# Editing a minibinder against cysteine dioxygenase

The target is cysteine dioxygenase from Paenibacillus.

Target sequence: MELSDCIQKQFSRVEVWSEETIGEALSGIPELDALVRPYVTEPDGHAYGRNVVYADERMEAIVIHLPAGARTAIHDHGVSIGCAVVVEGRMTNEVYRLDPGGRLRLAEADAHRAGERMPSPAGVIHRMRNDGDARLVSLHVYAPPLRGMTRYD

Starting binder: MTEKQREALREAKERLERVAGRKLSEEEVLEFLKYAGYQNAKDVARLSDEFLLDKFEDFLRWKRR

Predicted complex (target, then binder):
């Protein structure tokens, strides 16, 4: 069974879309480390590998690979909410807030290990970093599919 | 680029040009596909024309940032 089939199965039952229900559906995918392997690619166009493995009108699922030392841009997710699960490695997630003057300020930073979830609430502005020596692989689901994203850095 | 990849790029290009109402270069379409993370025509085919146009416009804003 391919990753896309497992995602379609796990998310077919989702009626209320939230960070928690997305995270629960993600946790239901067996042998995720094996299933993501074909979608772990080297950076091309981004500072990380990015591969959509399933998308429909409700959601999209994306395998992200950050090599050692890589980071994403600081960005939001438009109107989408989401959740990710770390498959391999360790993710540093930085959450930012805009002050009244429109300046971007780091509000918090957290680490997530393999098997742990990283929720993405509505309106979050964040950046993922791989501060380790090994690759970071994660599976992200956004609902609705990503559009209207803003880059802050 | 393989022949299969080139064919998928051509199909995506034709659809995007129809939806956007203008000609696009292969480089521009390829950059969009990489930005979005779309691996093949199957991913693009599942999305509505309206959503695909909006996503392409997001890419243009993201690129210019």
């Amino acid at each position: 069974m391919e990753l896309s089939d497992c995602i379609q199965k796990q998310f077919s039952r989702v009626e209320v879309w939230s960070e928690e229900t997305i995270g629960e559906a993600l946790s239901g995918i067996p042998e995720l480390d094996a299933l993501v392997r074909p979608y772990v690619t080297e950076p091309d166009g981004h500072a990380y590998g990015r591969n959509v493995v399933y998308a429909d009108e409700r959601m999209e699922a994306i395998v992200i690979h950050l090599p050692a030392g890589a980071r994403t841009a600081i960005h939001d997710h438009g109107v989408s909410i989401g959740c990710a699960v770390v498959v391999e490695g360790r993710m540093t997630n930085e959450v930012y807030r805009l002050d009244p003057g429109g300046r971007l300020r780091l509000a918090e930073a957290d680490a997530h290990r393999a098997g742990e979830r990283m929720p993405s609430p509505a309106g979050v502005i964040h950046r993922m970093r791989n501060d380790g020596d090994a690759r970071l692989v994660s599976l992200h689901v956004y609902a609705p599919p990503l559009r209207g994203m803003t880059r802050y850095d | 680029m393989t022949e299969k990849q080139r064919e998928a790029l051509r199909e995506a290009k034709e659809r995007l040009e129809r939806v956007a109402g203008r000609k696009l270069s292969e480089e521009e379409v390829l950059e969009f596909l990489k930005y979005a993370g779309y691996q093949n025509a199957k991913d693009v085919a599942r999305l509505s024309d309206e959503f695909l146009l909006d996503k392409f416009e997001d890419f243009l804003r993201w690129k210019r940032r």

All structures and binding effects described here are predicted by computation, not measured in a laboratory.

## K55R

Problem: Binder K55, in helix 3, forms a salt bridge with target E60, hydrogen-bonds to the target's L146 backbone and lies near its positive R50. Can arginine take over?

Solution: The predicted effect is negative, and no reliable pose emerges. The charge is unchanged, so arginine's broader tip may be the difficulty.

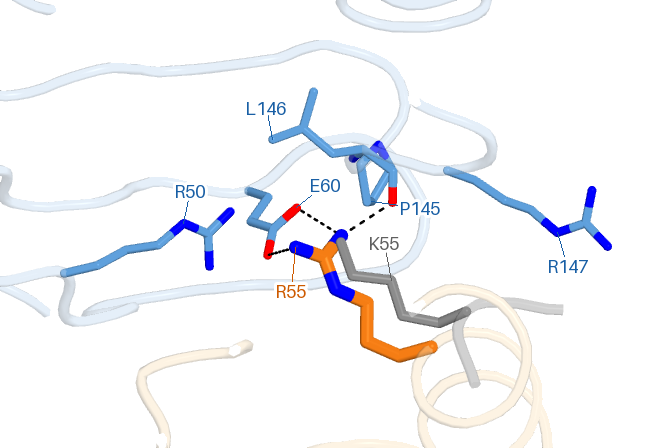
K55R near target R50, E60 and L146, with the old side chain gray, the new one orange and target residues blue. Dashes in these pictures mark polar contacts in a single prediction; the description keeps to bonds found in a majority of the models.

## F51M/D58L

Problem: In helix 3, binder F51 rests against target P145 and R147, while binder D58 contacts R147 and bonds to the G148 backbone. What do methionine and leucine do here?

Solution: The modelled interface deteriorates sharply, leaving the binder's position uncertain. Losing either the ring or the hydrogen bond could be responsible.

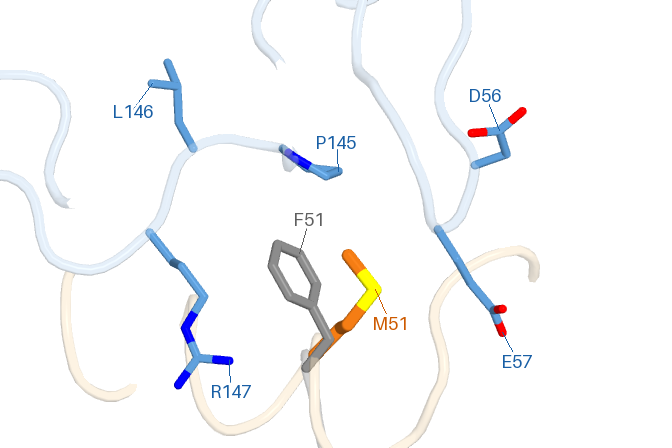
F51M overlaid on the earlier pose, near target P145 and R147.

## F51Y/K55F

Problem: Binder F51 lies on target P145 and R147, and binder K55 reaches target E60 and L146. How do two new aromatic side chains fare?

Solution: The pair is predicted to be strongly deleterious, with no dependable pose. Phenylalanine cannot make lysine's polar bonds, though the tyrosine may also contribute.

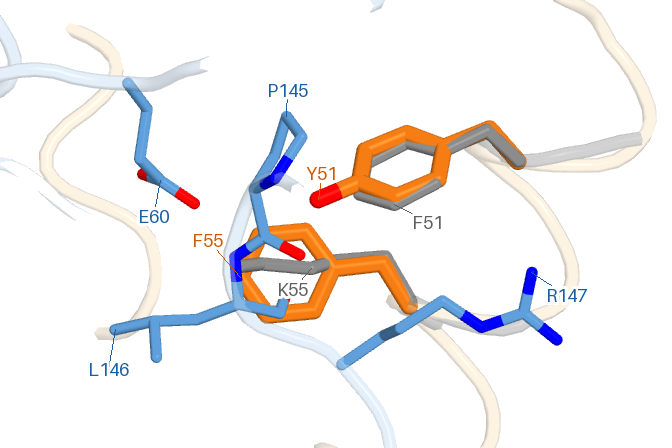
F51Y/K55F overlaid on the earlier pose, near target E60 and P145–R147.

## G37Q

Problem: Binder G37, in the loop after helix 2, makes a backbone-to-backbone hydrogen bond with target V52. What happens when it gains a side chain?

Solution: The modelled interface deteriorates. The binder shifts, Q37 contacts target R50 and M149 instead, and binder K34 loses its salt bridge with target D44. Glycine probably allows a close approach to the target's strand.

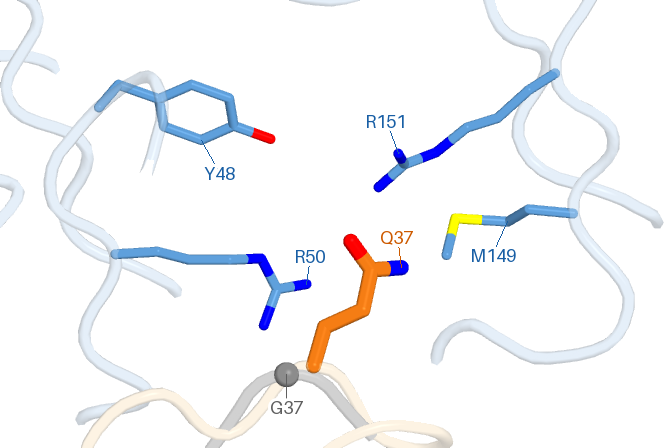
G37Q near target R50 and M149, with the old binder overlaid on the new pose.

## A36Y/L47N

Problem: Binder A36, in helix 2, bonds through its backbone to target R50, and binder loop residue L47 grazes target A55 and D56. Do tyrosine and asparagine suit these sites?

Solution: The predicted effect is strongly negative, and the binder cannot be reliably placed. Crowding at 36 and lost hydrophobicity at 47 are both plausible causes.

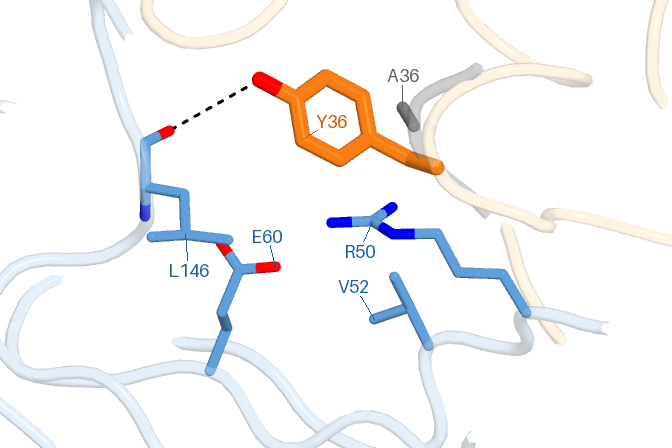
A36Y near target R50, V52 and E60.

## D43N/E57L

Problem: Binder loop residue D43 only brushes target V52, and binder E57, in helix 3, has no lasting target contact. What follows from removing both charges?

Solution: The modelled interface improves, and both edits are carried forward in the best design so far. N43 lies against target Y54, while L57 makes no persistent contact. Binder N40 gains a bond to target N51, and binder F51 reaches target L146. Less negative charge may suit a surface bearing target D56 and E60, but neither edit can be credited alone.

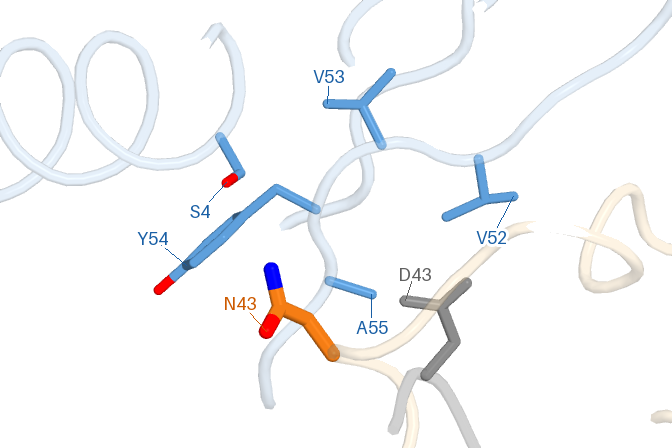
D43N beside target V52–A55.

## G37R/R46N

Problem: Binder G37 pairs with the target's V52 backbone. Binder loop residue R46 bonds to target Y54 and lies against Y54 and D56. Can arginine at 37 and asparagine at 46 serve?

Solution: A strongly deleterious effect is predicted, with no trustworthy pose. Arginine may crowd the strand, while asparagine lacks the old reach and charge.

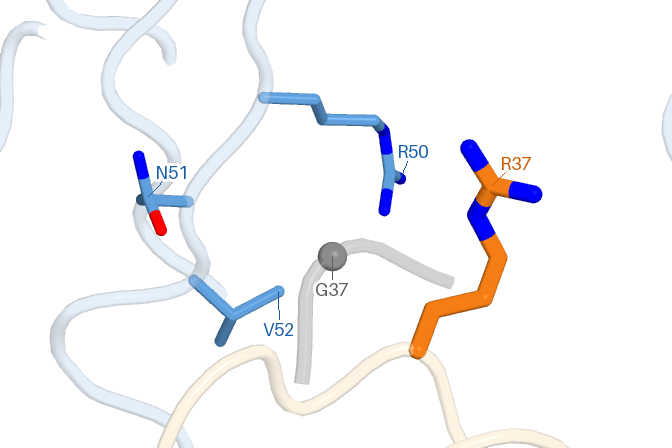
G37R beside target R50, N51 and V52.

## Y35Q/Y38L

Problem: Binder Y35, in helix 2, bonds through its backbone to target H46 and R50, and binder loop residue Y38 rests on target V52. Are their rings replaceable?

Solution: The modelled interface deteriorates badly. L38 still meets target V52, but the pose moves and Q35 only skims target H46 and R50. The binder's bonds to target N51 also disappear. One or both rings may hold this segment in position.

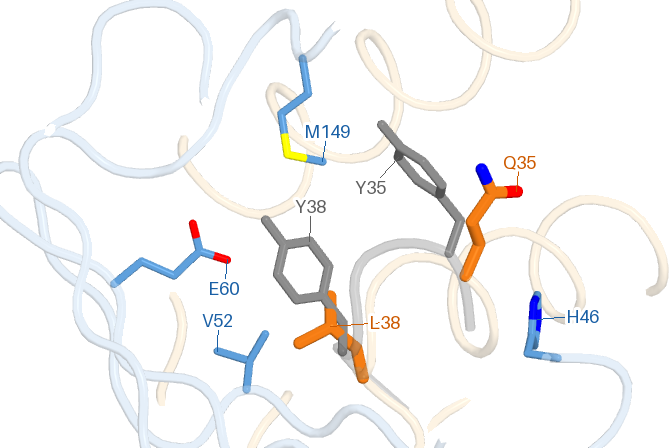
Y35Q/Y38L near target H46, V52 and E60.

## F51Y/K55R

Problem: Binder F51 now covers target P145–R147, and binder K55 bonds to the target's L146 backbone. What do two conservative edits bring?

Solution: The predicted effect is strongly negative. Y51 keeps the packing and adds bonds to target E60 and L146, but R55 loses lysine's bond and remains near target R50. Arginine's poor result alone suggests it contributes here too.

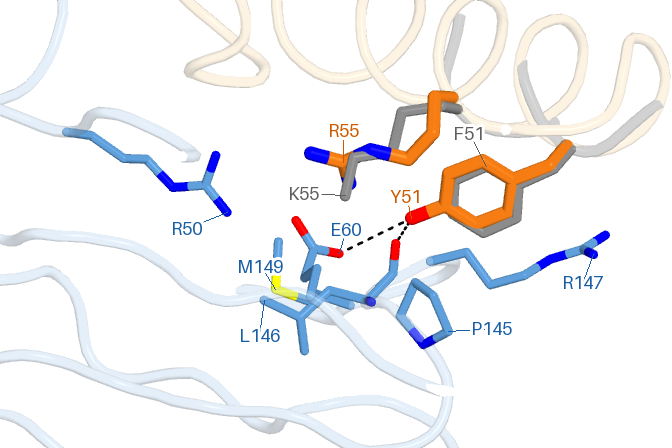
F51Y/K55R near target R50, E60 and P145–R147.

## K55F

Problem: Binder K55 bonds to the target's L146 backbone but lies near the like charge of target R50. How does an uncharged ring compare?

Solution: This edit is predicted to be highly deleterious, and no reliable pose is found. As with arginine, the result suggests that the site prefers lysine's slim chain and compact hydrogen-bond donor.

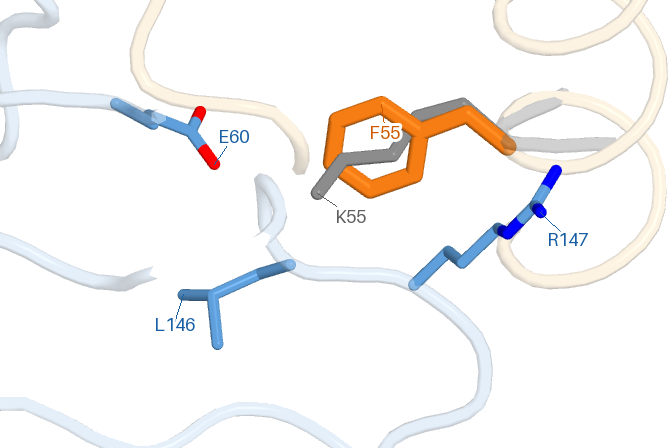
K55F overlaid on the earlier pose, near target E60, L146 and R147.

## Y35F/L47D

Problem: The binder's Y35 backbone bonds to target H46 and R50, and binder L47 now packs against target A55 and D56. What comes of removing a hydroxyl and adding an acid?

Solution: The modelled interface deteriorates. In a shifted pose, F35 retains target R50 but not H46, D47 loses steady contact, and the salt bridge to target D44 breaks. Repulsion between binder D47 and target D56 is one possible cause.

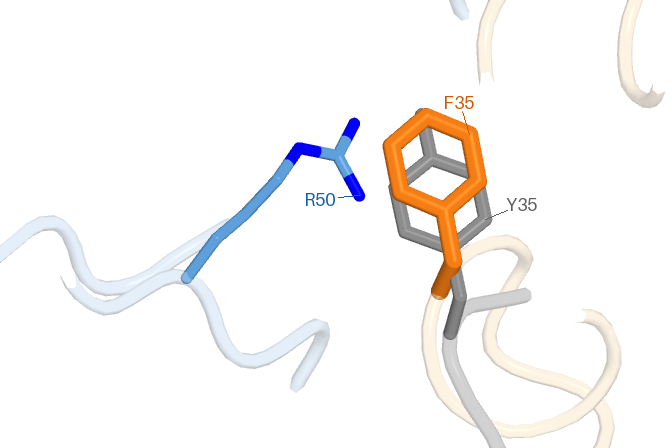
Y35F beside target R50, with the old binder overlaid on the new pose.

## Q39L/N40D

Problem: Binder loop residues Q39 and N40 both bond to target N51, and Q39 also bonds to the target's R50 backbone. Can leucine and aspartate stand in?

Solution: The predicted effect is negative. Neither replacement keeps steady contact with the target. Leucine's side chain cannot hydrogen-bond and aspartate's cannot donate, which may explain the loss.

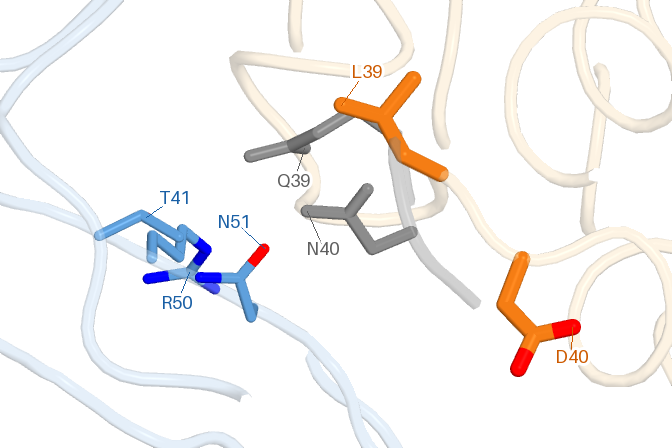
Q39L/N40D near target T41, R50 and N51.

## G37P/R46I

Problem: Binder G37 bonds to the target's V52 backbone, while binder R46 contacts target Y54 and D56. How do proline and isoleucine fare?

Solution: The modelled interface deteriorates severely, and the pose is unresolved. Proline restricts the backbone and lacks an amide hydrogen, while isoleucine cannot reproduce arginine's bond. Either could matter.

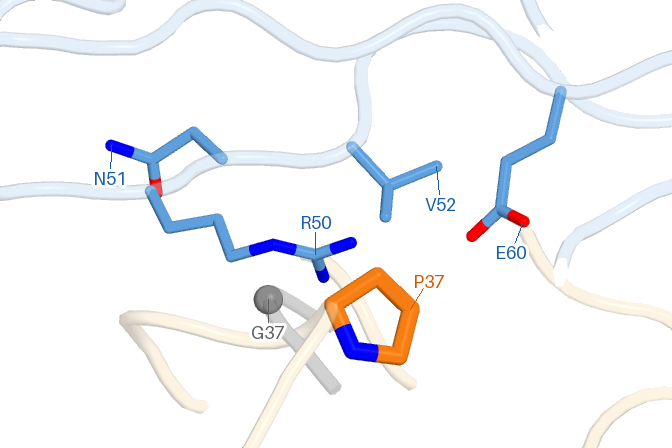
G37P near target R50, N51 and V52.

## G37L/R46S

Problem: Starting again from binder G37 against target V52 and binder R46 against target Y54 and D56, what do leucine and serine offer?

Solution: The pair is predicted to be strongly deleterious, without a credible pose. Leucine may obstruct backbone pairing, and serine is probably too short to replace arginine.

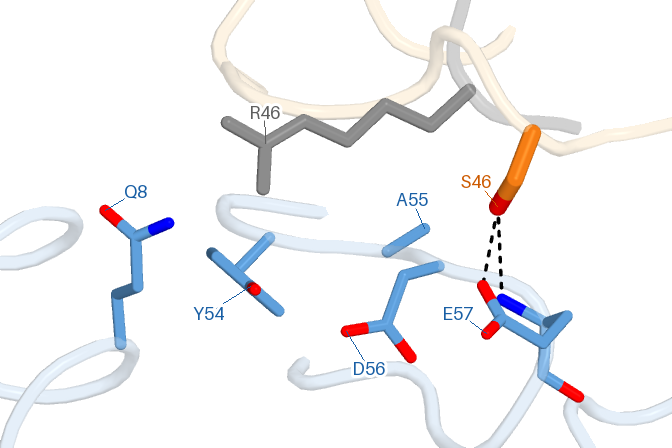
R46S near target Y54, A55 and D56.

## Y38G

Problem: Binder Y38 packs against target V52. What if its side chain is removed entirely?

Solution: The predicted effect is strongly negative, and the binder has no well-defined placement. Glycine probably leaves target V52 less covered and loosens the binder's loop.

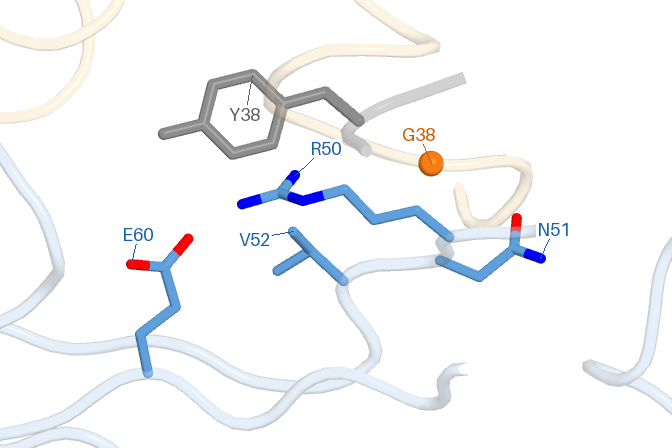
Y38G near target R50, V52 and E60.

## G37Y/R46Y

Problem: Binder G37 meets the target's V52 backbone, and binder R46 lies along target Y54 and D56. Is there room for tyrosine at both?

Solution: The modelled interface deteriorates greatly, again without a reliable pose. Every replacement of G37 fares poorly, consistent with a need for glycine. Since R46 changes only alongside it, arginine's own importance remains uncertain.

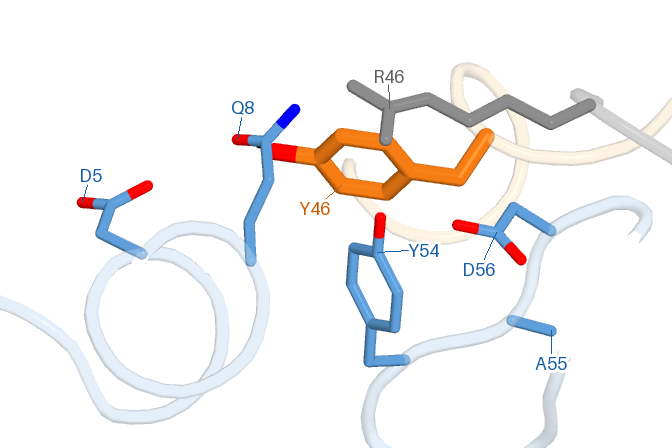
R46Y near target Q8, Y54 and D56.

## L47M

Problem: Binder L47 sits against target A55 and D56. Does another hydrophobic residue do the same job?

Solution: Methionine is predicted to be deleterious. M47 makes no lasting contact, and the binder's bonds to target N51 vanish, although binder N43 gains one to the target's V52 backbone. Leucine's branched, nonpolar shape may seat the loop better.

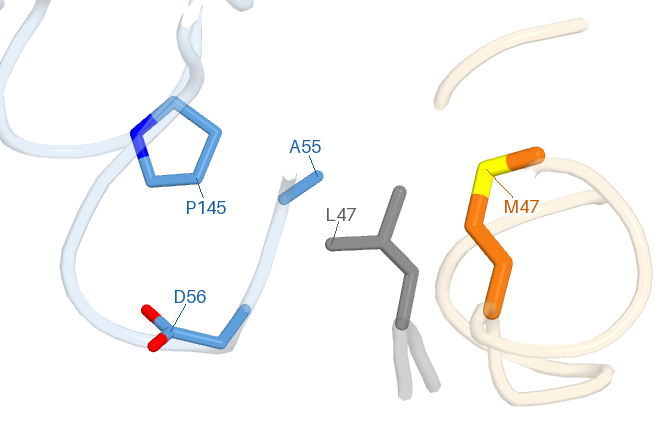
L47M near target A55, D56 and P145.

## Q5S

Problem: Binder Q5, in helix 1, makes no steady contact with the target. Does shortening it to serine matter?

Solution: The predicted effect is strongly positive, and Q5S joins the best design so far. S5 also stays off the target. Binder N43, however, now bonds to the backbone of target V52, V53 and A55, while its Y54 contact and the binder's bonds to target N51 are lost. This closer strand pairing may account for the gain, but the contacts do not explain how Q5S causes it.

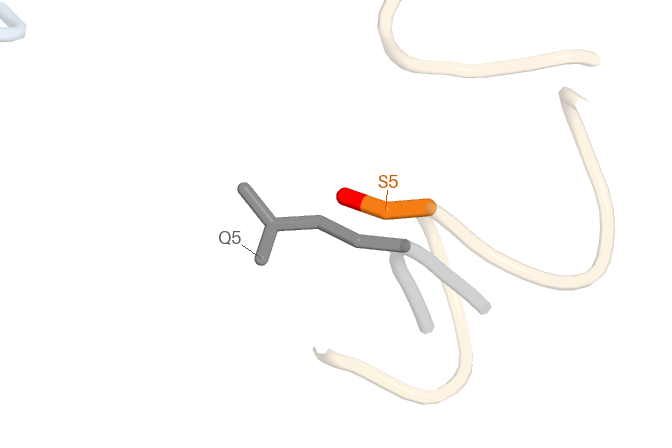
Q5S, with no target residue close enough to be drawn.

## A36T/N43F

Problem: The binder's A36 backbone bonds to target R50, and binder N43 bonds along the target's V52–A55 strand. What do threonine and phenylalanine change?

Solution: The modelled interface deteriorates steeply. T36 keeps its bond, while F43 packs against target V52, Y54 and A55 without asparagine's hydrogen bonds. Binder R46 also loses its packing on target Y54 and D56. The lost bonds are a likely cause, though threonine may contribute.

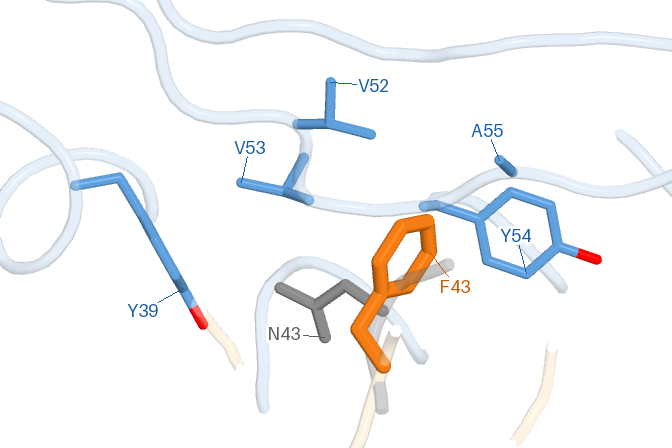
N43F near target V52–A55.

## What the target wants from a binder

The best design overall carries Q5S/D43N/E57L. Its predicted interface is confident and far better than the starting one.

Final binder: MTEKSREALREAKERLERVAGRKLSEEEVLEFLKYAGYQNAKNVARLSDEFLLDKFLDFLRWKRR

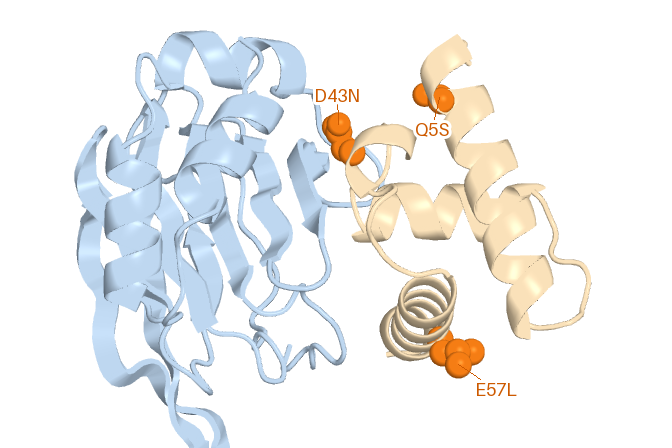
The final complex, with the target pale blue, the binder pale orange and side chains that differ from the start as orange spheres.

Along the target's R50–A55 strand, the predictions favor close hydrogen bonding supported by packing. On the binder, that means glycine at 37, neutral amides at 39 and 43, a substantial side chain such as tyrosine at 38 and leucine at 47. Binder Y35, A36 and R46 also contact this region, though none is tested alone.

Against the target's P145–R151 loop, the predictions favor keeping binder K55 and, less certainly, F51 and D58. Binder K34 and D54 form salt bridges with target D44 and R147, and binder W62 packs against target H75, M149 and R151, but these three are never edited. Away from the interface, the favored design has serine at binder position 5 and leucine at 57.

The predictions argue against a side chain at binder position 37, glycine at 38, bulkier groups at 55, and trading the loop's hydrogen bonds for hydrophobic bulk.